Student: What is the starting design, and how does it sit?

The target is the ribonuclease P protein component from Caldanaerobius: MLHTIRLKRSDDFKNVFENGRYLSNEYFVVYYFKNGLNYNRVGFSSSKRIGKKVRRNRAKRLLKEVYRINEENIKKGYDIVLIARDGIFEVDFYKLQETFILTLKRGNLIAD

The binder is an antibody Fv, numbered sequentially along each chain: VH: DVQLQESGPGLVKPSQSLSLTCTVTGYSITRVNYWNWIRQFPGNELEWMGYIDDSGYTNYNPSLKSRISITRDTSKNQFFLQLNPVTTEDTATYYCARDGILDDAFEYWGQGTLVTVSA VL: DIKMTQSPSLMSASPGEKVTMTCSASSSSDYLYWYQQKPRSSPKPWIYLPSKLASGVPARFSGSGSGTSYSLTISSMEAEDAATYYCQQVDYSLDTFGAGTKLEIK

Folding the sequences together gives this model.
């Protein structure tokens, strides 16, 4: 990742969930919170509805990849948590990426 | 204070449609969560019927998929169950319930409404 | 198809007795919950996997298990523990509750 580090501490996840804004669709939820830094921190999780650990890890990997590919277009200074939903497996990667970009645009997270 | 309350007819005839409403107070159904219907048969067996999520996406128990529809009205903060057609085997207490996206159990339940399917 | 099997379906215990009931699943999950239900009430969350007690649950309750085999234990039965206990697994399977264990006080 170019200007993003991993969000790891439970308190940082809790802060984003409690104080951040969010947008959702059938593929994922994005929570985001302005962190006051000059870089992003990103966390990845998965819905319990995805089921077994192998599937949850695959879903998180899809989100990690779509973030990585689009990172240069994402505004800096945010703590971001992406949560995969069970619908993520019902779509090809190109549709997932399109939805990711449109969702982040609605959240004003895409740089001009 | 999240509260869920079921409402609808307590008696339905076979081959007709069962329609129930869950009214939610203290929490918006458009916030991230799952909004479920669960029923309990006279022998006390529980059956998860399906959910509608905050984005309007639905998922149904395969045993019910041909007969079930779950919808919502976000302006009234309500979600609905329709089961059509019904038989006497659909006699049960019907609950609406909320669970979270991560690791939450069904932490909020309505009080339940008995629906009897009888000629 | 996920099947949840609870055993026994009915049991009795005297005050002070240790109670153990079991739940087995046809496949494993990271999300298994126990519920307590009393007559004319909705089920309540009771134990979260691995053994986290829900708020207000007495310390005499414990959960254990992994993979496909789980148990709920009451170290010393009290009259208020008489209830039906359900296990529930969360996955893509859409019939995720066990049939329940009804626990009666002697």
């Amino acid at each position: 990742m170019l200007h993003t580090i991993r969000l790891k501490r439970s308190d940082d996840f809790k802060n984003v969930f409690e104080n951040g804004r969010y947008l959702s669709n059938e593929y994922f939820v994005v929570y985001y919170f302005k962190n006051g830094l000059n870089y992003n921190r990103v966390g990845f999780s998965s819905s319990k509805r995805i089921g077994k650990k192998v599937r949850r890890n695959r879903a998180k990997r899809l989100l990690k990849e779509v973030y990585r590919i689009n990172e240069e277009n994402i505004k800096k200074g945010y703590d971001i948590v992406l949560i995969a939903r069970d619908g993520i497996f019902e779509v090809d990667f190109y549709k997932l990426q399109e939805t990711f970009i449109l969702t982040l645009k609605r959240g004003n997270l895409i740089a001009d | 204070d999240v509260q869920l309350q079921e409402s609808g007819p307590g008696l339905v005839k076979p081959s007709q449609s069962l329609s129930l409403t869950c009214t939610v107070t203290g929490y918006s159904i458009t916030r991230v969560n799952y909004w479920n219907w669960i029923r309990q048969f006279p022998g006390n067996e529980l059956e998860w019927m399906g959910y509608i999520d905050d984005s309007g996406y639905t998922n149904y128990n395969p045993s019910l998929k041909s007969r079930i529809s779950i919808t919502r009205d976000t302006s009234k903060n309500q979600f609905f169950l329709q089961l059509n057609p019904v038989t006497t085997e659909d006699t049960a207490t019907y609950y609406c319930a909320r669970d979270g996206i991560l690791d939450d159990a069904f932490e909020y339940w309505g009080q339940g409404t008995l629906v009897t399917v009888s000629a | 198809d996920i099947k949840m099997t609870q055993s026994p379906s009915l049991m009795s215990a005297s005050p002070g007795e240790k109670v153990t009931m079991t739940c087995s699943a046809s496949s494993s999950s990271d999300y298994l919950y126990w519920y307590q239900q009393k007559p004319r009430s909705s089920p309540k969350p009771w134990i979260y996997l691995p053994s986290k007690l829900a708020s207000g649950v007495p310390a005499r309750f414990s959960g254990s298990g992994s993979g496909t085999s789980y148990s709920l234990t009451i170290s010393s039965m009290e009259a208020e523990d008489a209830a039906t206990y359900y296990c529930q697994q969360v996955d893509y399977s859409l019939d995720t509750f066990g049939a329940g264990t009804k626990l009666e006080i002697k």

Tutor: Every structure and outcome here is a computed prediction, not a measurement. Heavy-chain I101 and L102 lie against target I83, with L102 also reaching F17. Acidic residues meet the target's basic ones: heavy-chain D53 and D54 pair with R85, heavy-chain D99 with K48 and R49, and light-chain D30 with R56.

Student: What does the first round do, with heavy-chain S55T and light-chain V90L/S93N?

Tutor: Predicted affinity rises, and this becomes the parent. In CDR-L3, the longer L90 and N93 both settle against target R49, and L90 also against K48. T55 gives up serine's contact with target N25. Closer packing may explain the gain, though no swap is isolated.

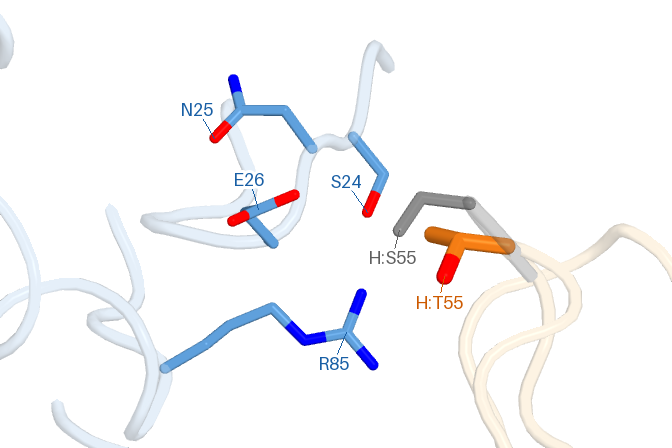
Heavy-chain S55T near target S24, N25, E26 and R85, with the old side chain gray, the new orange and the target blue. These views use one predicted model apiece and draw its polar contacts as dashes; the description keeps to bonds found in a majority of the models.

Student: What about heavy-chain D53N/D54L with light-chain S29P?

Tutor: It scores far below the parent, with no reliable placement. Both CDR-H2 aspartates form salt bridges to target R85 in the parent, and D54 hydrogen-bonds to S24. Losing their charge is a plausible cause, though proline may also distort CDR-L1.

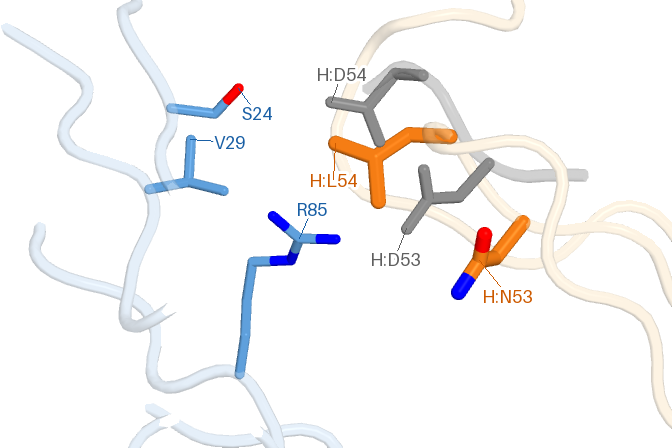
Heavy-chain D53N/D54L with target S24, V29 and R85.

Student: And light-chain Y31T alone?

Tutor: Predicted affinity falls. The tyrosine rests against target K48 and R56 and hydrogen-bonds to R56, while threonine keeps no lasting contact. An aromatic ring probably suits these long, positively charged side chains.

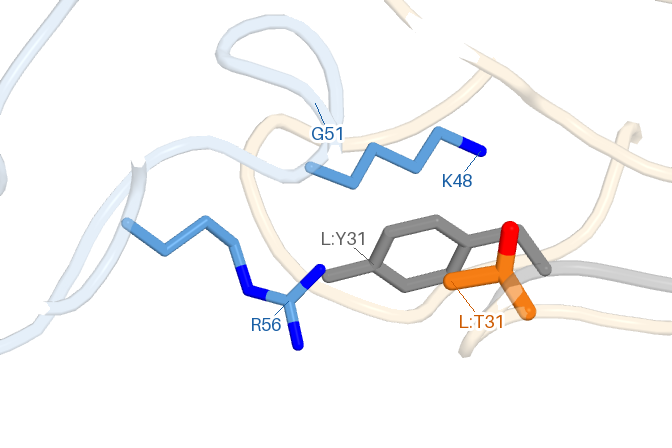
Light-chain Y31T with target K48, G51 and R56.

Student: How does light-chain Y31F fare with heavy-chain D104Y/F106E?

Tutor: It scores below the parent. Phenylalanine keeps the packing but cannot hydrogen-bond to target R56. In CDR-H3, Y104 trades a backbone hydrogen bond with target K48 for contact with F17, and E106 makes no stable contact. The missing hydroxyl is only one possible cause.

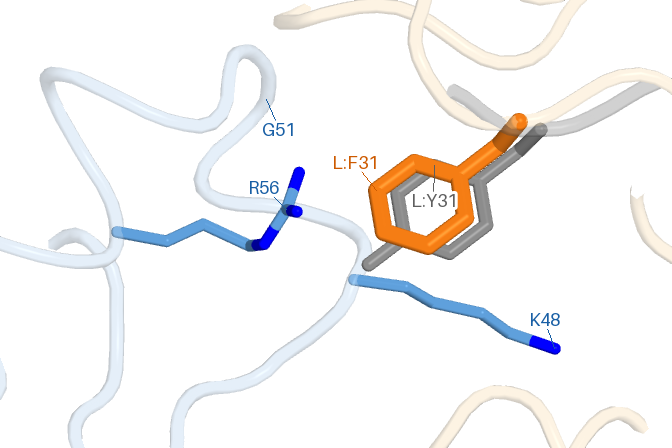
Light-chain Y31F with target K48, G51 and R56.

Student: Next is heavy-chain D54T with light-chain S29T/D30N.

Tutor: Predicted affinity falls sharply, and the placement becomes uncertain. The parent's D54 pairs with target R85, while D30 pairs with R56 and hydrogen-bonds to the K53 backbone. Neutral replacements cannot form either salt bridge, which likely matters on so basic a surface.

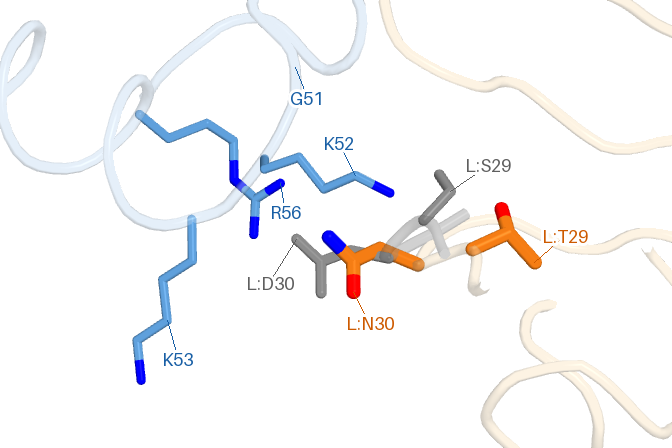
Light-chain S29T/D30N with target G51, K52, K53 and R56.

Student: What follows from heavy-chain Y34V/L102D with light-chain N93M?

Tutor: The variant scores far below the parent and has no dependable pose. L102D would put a charge against hydrophobic target F17 and I83. Y34V removes a hydrogen-bond partner for target S47, and both it and N93M alter the surroundings of R49. Any could contribute.

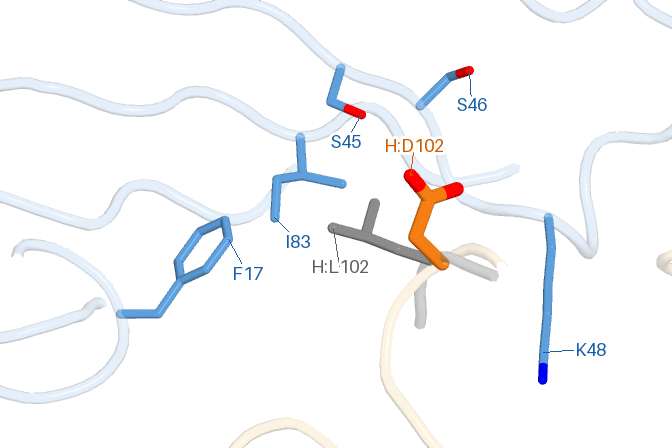
Heavy-chain L102D, with the variant laid onto the parent's pose, beside target F17, S45, S46, K48 and I83.

Student: And heavy-chain Y34V/Y51I/D53N?

Tutor: Predicted affinity drops steeply, again without a trustworthy pose. Both tyrosines flank target R49 in the parent, and D53 pairs with R85. These swaps plausibly strip support from both arginines at once.

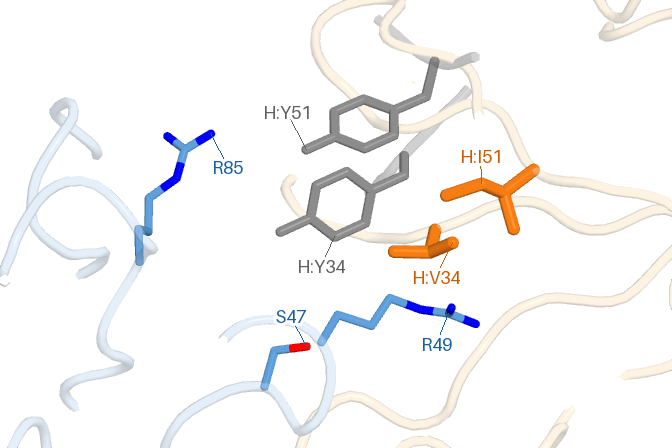
Heavy-chain Y34V/Y51I with target S47, R49 and R85.

Student: What happens with heavy-chain D99Y and light-chain S27K/L90K?

Tutor: It scores far below the parent, with no convincing placement. D99Y removes the acid bridging target K48 and R49, and L90K would add positive charge beside that same pair. S27K adds more near target K52, so repulsion is a reasonable guess.

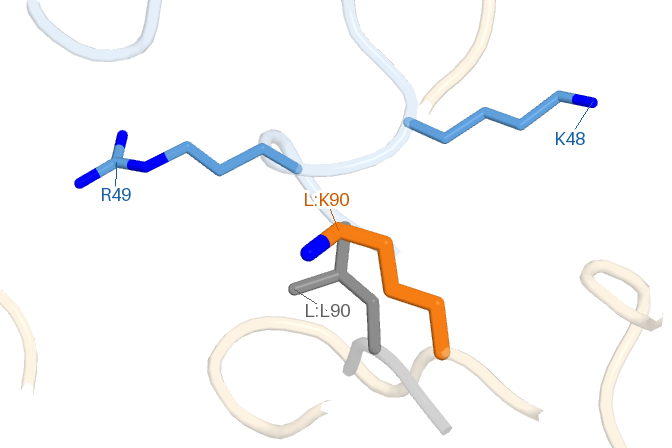
Light-chain L90K with target K48 and R49.

Student: What about heavy-chain I101K by itself?

Tutor: Predicted affinity falls a long way. The isoleucine nestles against target S47, I83 and R85, with backbone hydrogen bonds to S47 and K48. Lysine instead pairs with target E18, while heavy-chain L102 loses I83 and D99 loses its bridge to K48. One new salt bridge apparently cannot replace this hydrophobic anchor.

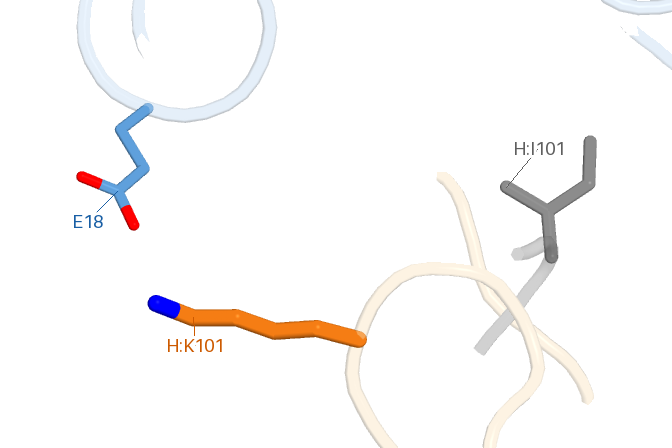
Heavy-chain I101K and target E18, with the old binder laid onto the new pose.

Student: How about heavy-chain R31Y/Y51R/D103V?

Tutor: That scores far below the parent. R51 gains a salt bridge to target D86 but sits close to the like-charged R49. Heavy-chain Y31 only grazes target Y22, V103 makes no lasting contact, and CDR-H3 loses several bonds to K48. The charge clash may be part of the cost.

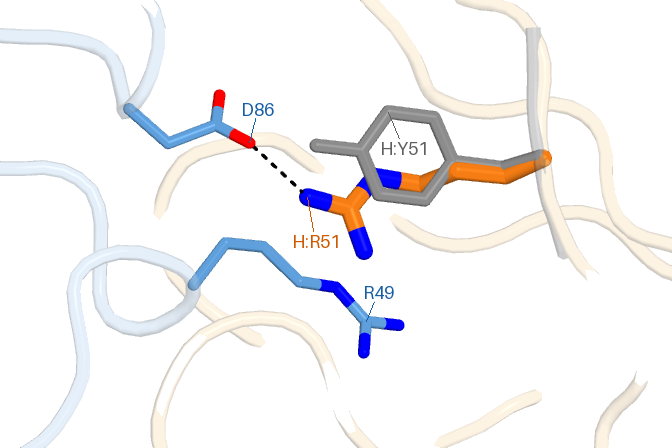
Heavy-chain Y51R with target R49 and D86, the old binder laid onto the new pose.

Student: Then heavy-chain R31I with light-chain Y31D/L90Q?

Tutor: Predicted affinity falls heavily, and the pose shifts. Light-chain D31 pairs with target R56, but the ring's packing is gone, and Q90 merely brushes K48. Heavy-chain I31 moves from target Y22 to F17 and Y31, while heavy-chain D53 loses R85. Charge matching alone seems insufficient.

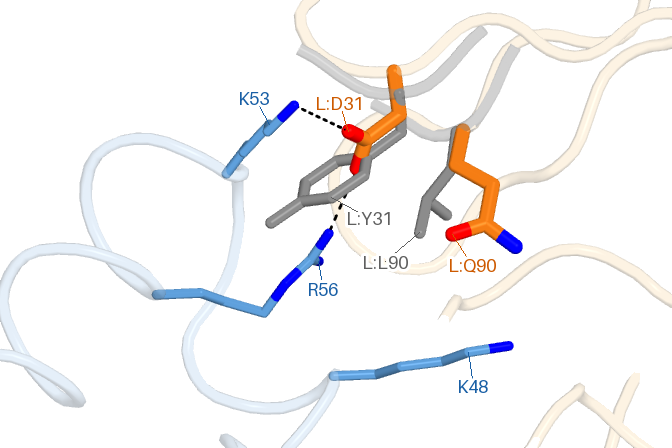
Light-chain Y31D/L90Q with target K48, K53 and R56, the old binder laid onto the new pose.

Student: What of heavy-chain Y34Q/D103G with light-chain D95G?

Tutor: It scores far below the parent. Q34 loses the tyrosine's contacts with target S47 and R49, and G95 gives up a salt bridge to R49. Position 103 makes only glancing contact either way. Leaving R49 with fewer partners is a likely cost.

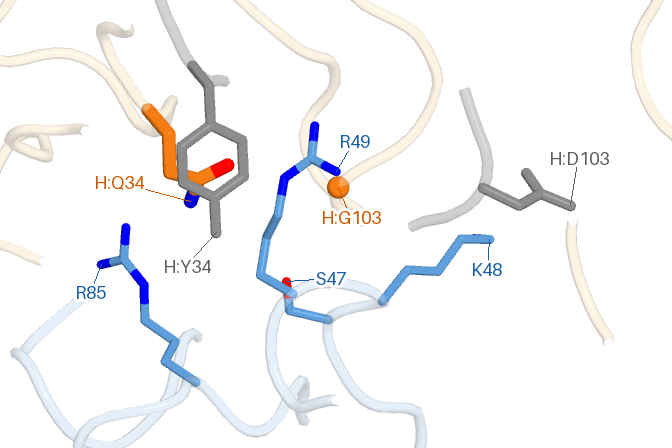
Heavy-chain Y34Q/D103G with target S47, K48, R49 and R85.

Student: And heavy-chain Y57R alone?

Tutor: Predicted affinity rises, making this the parent. The tyrosine in CDR-H2 has no consistent contact in the previous parent, whereas arginine forms salt bridges to target D86 and E90. Positive charge probably suits this spot because it faces an acidic patch.

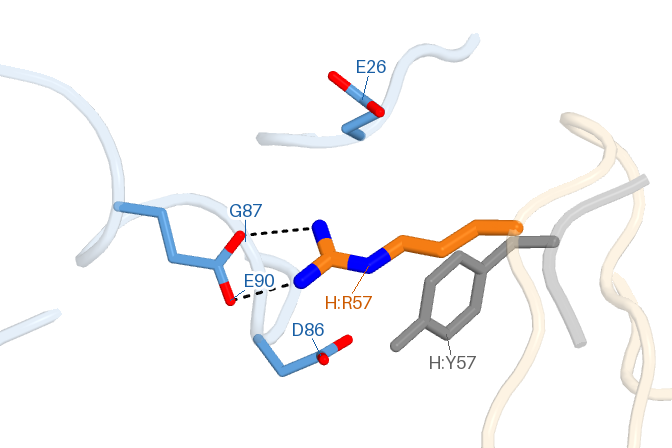
Heavy-chain Y57R with target E26, D86, G87 and E90.

Student: What does light-chain Y31T/A54V/Y92E do?

Tutor: It scores below the new parent. T31 scarcely reaches target K48 and loses R56, and E92 gives up tyrosine's packing against K52 and R55. Position 54 stays out of contact. Y31T lowers predicted affinity on its own, so it may account for this too.

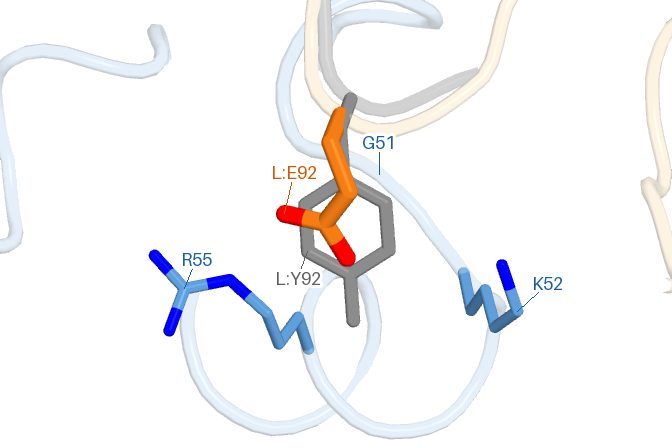
Light-chain Y92E with target G51, K52 and R55.

Student: And heavy-chain L102G with light-chain S29Y/Y31R?

Tutor: Predicted affinity falls. Glycine abandons target F17 and I83, and light-chain R31 keeps contact with K48 but brings like charge near R56. Y29 gains contact with target K52, apparently too little to compensate.

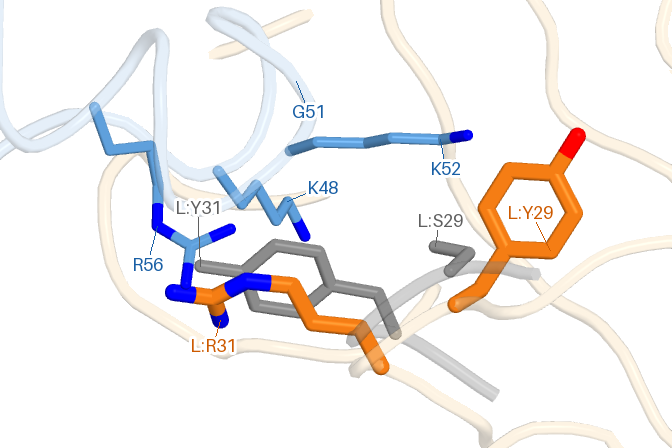
Light-chain S29Y/Y31R with target K48, G51, K52 and R56.

Student: What about heavy-chain T30L with light-chain S28R/N93Q?

Tutor: It scores about level with the parent, which stays. Position 30 still just grazes target Y22. R28 keeps its bond to target K52, which uses the binder's backbone and so need not depend on the side chain. Q93, another amide, still hydrogen-bonds to target D86 and to R49, now at its backbone.

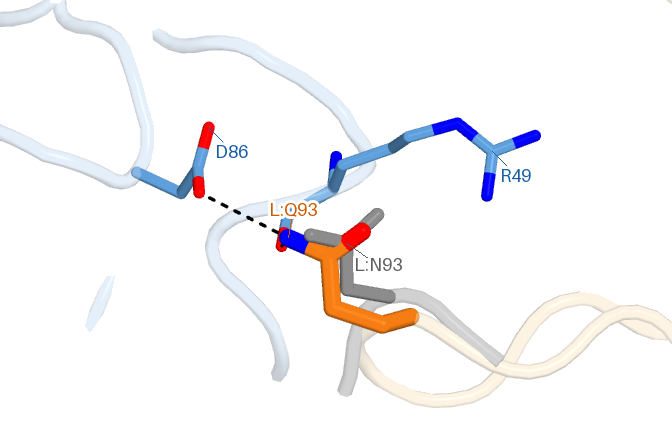
Light-chain N93Q with target R49 and D86.

Student: And heavy-chain N33A with light-chain L32F/Y92E?

Tutor: Predicted affinity rises, and these swaps are kept. Positions 33 and 32 have no regular target contact before or after. E92 stays against target K52 but loses R55, and light-chain N93 loses its bond to D86. The contacts do not explain the gain, though added negative charge or subtly reshaped loops might.

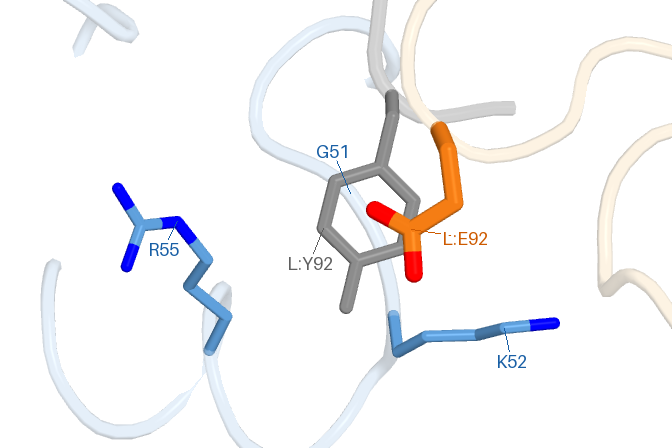
Light-chain Y92E with target G51, K52 and R55.

Student: Which design comes out best overall?

Tutor: That last one, with heavy-chain N33A/S55T/Y57R and light-chain L32F/V90L/Y92E/S93N. It scores far above the start, and its predicted interface is confident.

Its sequence is: VH: DVQLQESGPGLVKPSQSLSLTCTVTGYSITRVAYWNWIRQFPGNELEWMGYIDDTGRTNYNPSLKSRISITRDTSKNQFFLQLNPVTTEDTATYYCARDGILDDAFEYWGQGTLVTVSA VL: DIKMTQSPSLMSASPGEKVTMTCSASSSSDYFYWYQQKPRSSPKPWIYLPSKLASGVPARFSGSGSGTSYSLTISSMEAEDAATYYCQQLDENLDTFGAGTKLEIK

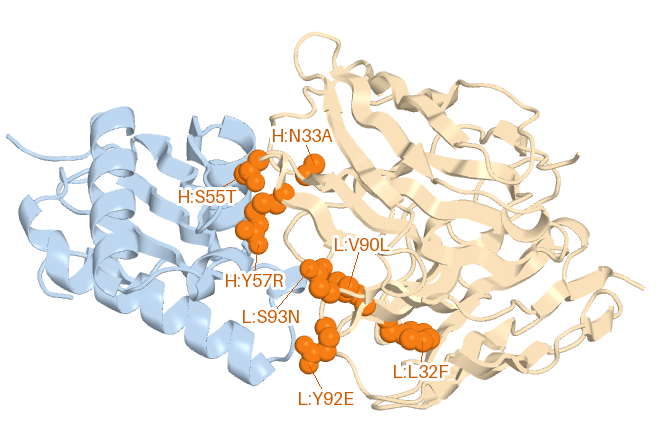
The final complex, with the target pale blue, the binder pale orange and side chains that differ from the start as orange spheres.

Student: So what does this target want from a binder?

Tutor: The predictions favor hydrophobic heavy-chain I101 and L102 against target I83 and F17, surrounded by locally matched charges. Acids belong at heavy-chain 53 and 54 for R85, heavy-chain 99 for K48 and R49, light-chain 95 for R49, and light-chain 30 for R56. Arginine at heavy-chain 57 suits the acidic D86 and E90.

They also favor packing along the target's basic side chains, from tyrosines at light-chain 31 and heavy-chain 34 and 51, and leucine at light-chain 90. Single swaps support only heavy-chain I101 and R57 and light-chain Y31; the rest is inferred from combinations.

Avoid charging or shrinking the hydrophobic pair, removing those acids or rings, and placing positive side chains against target K48, R49 or R56.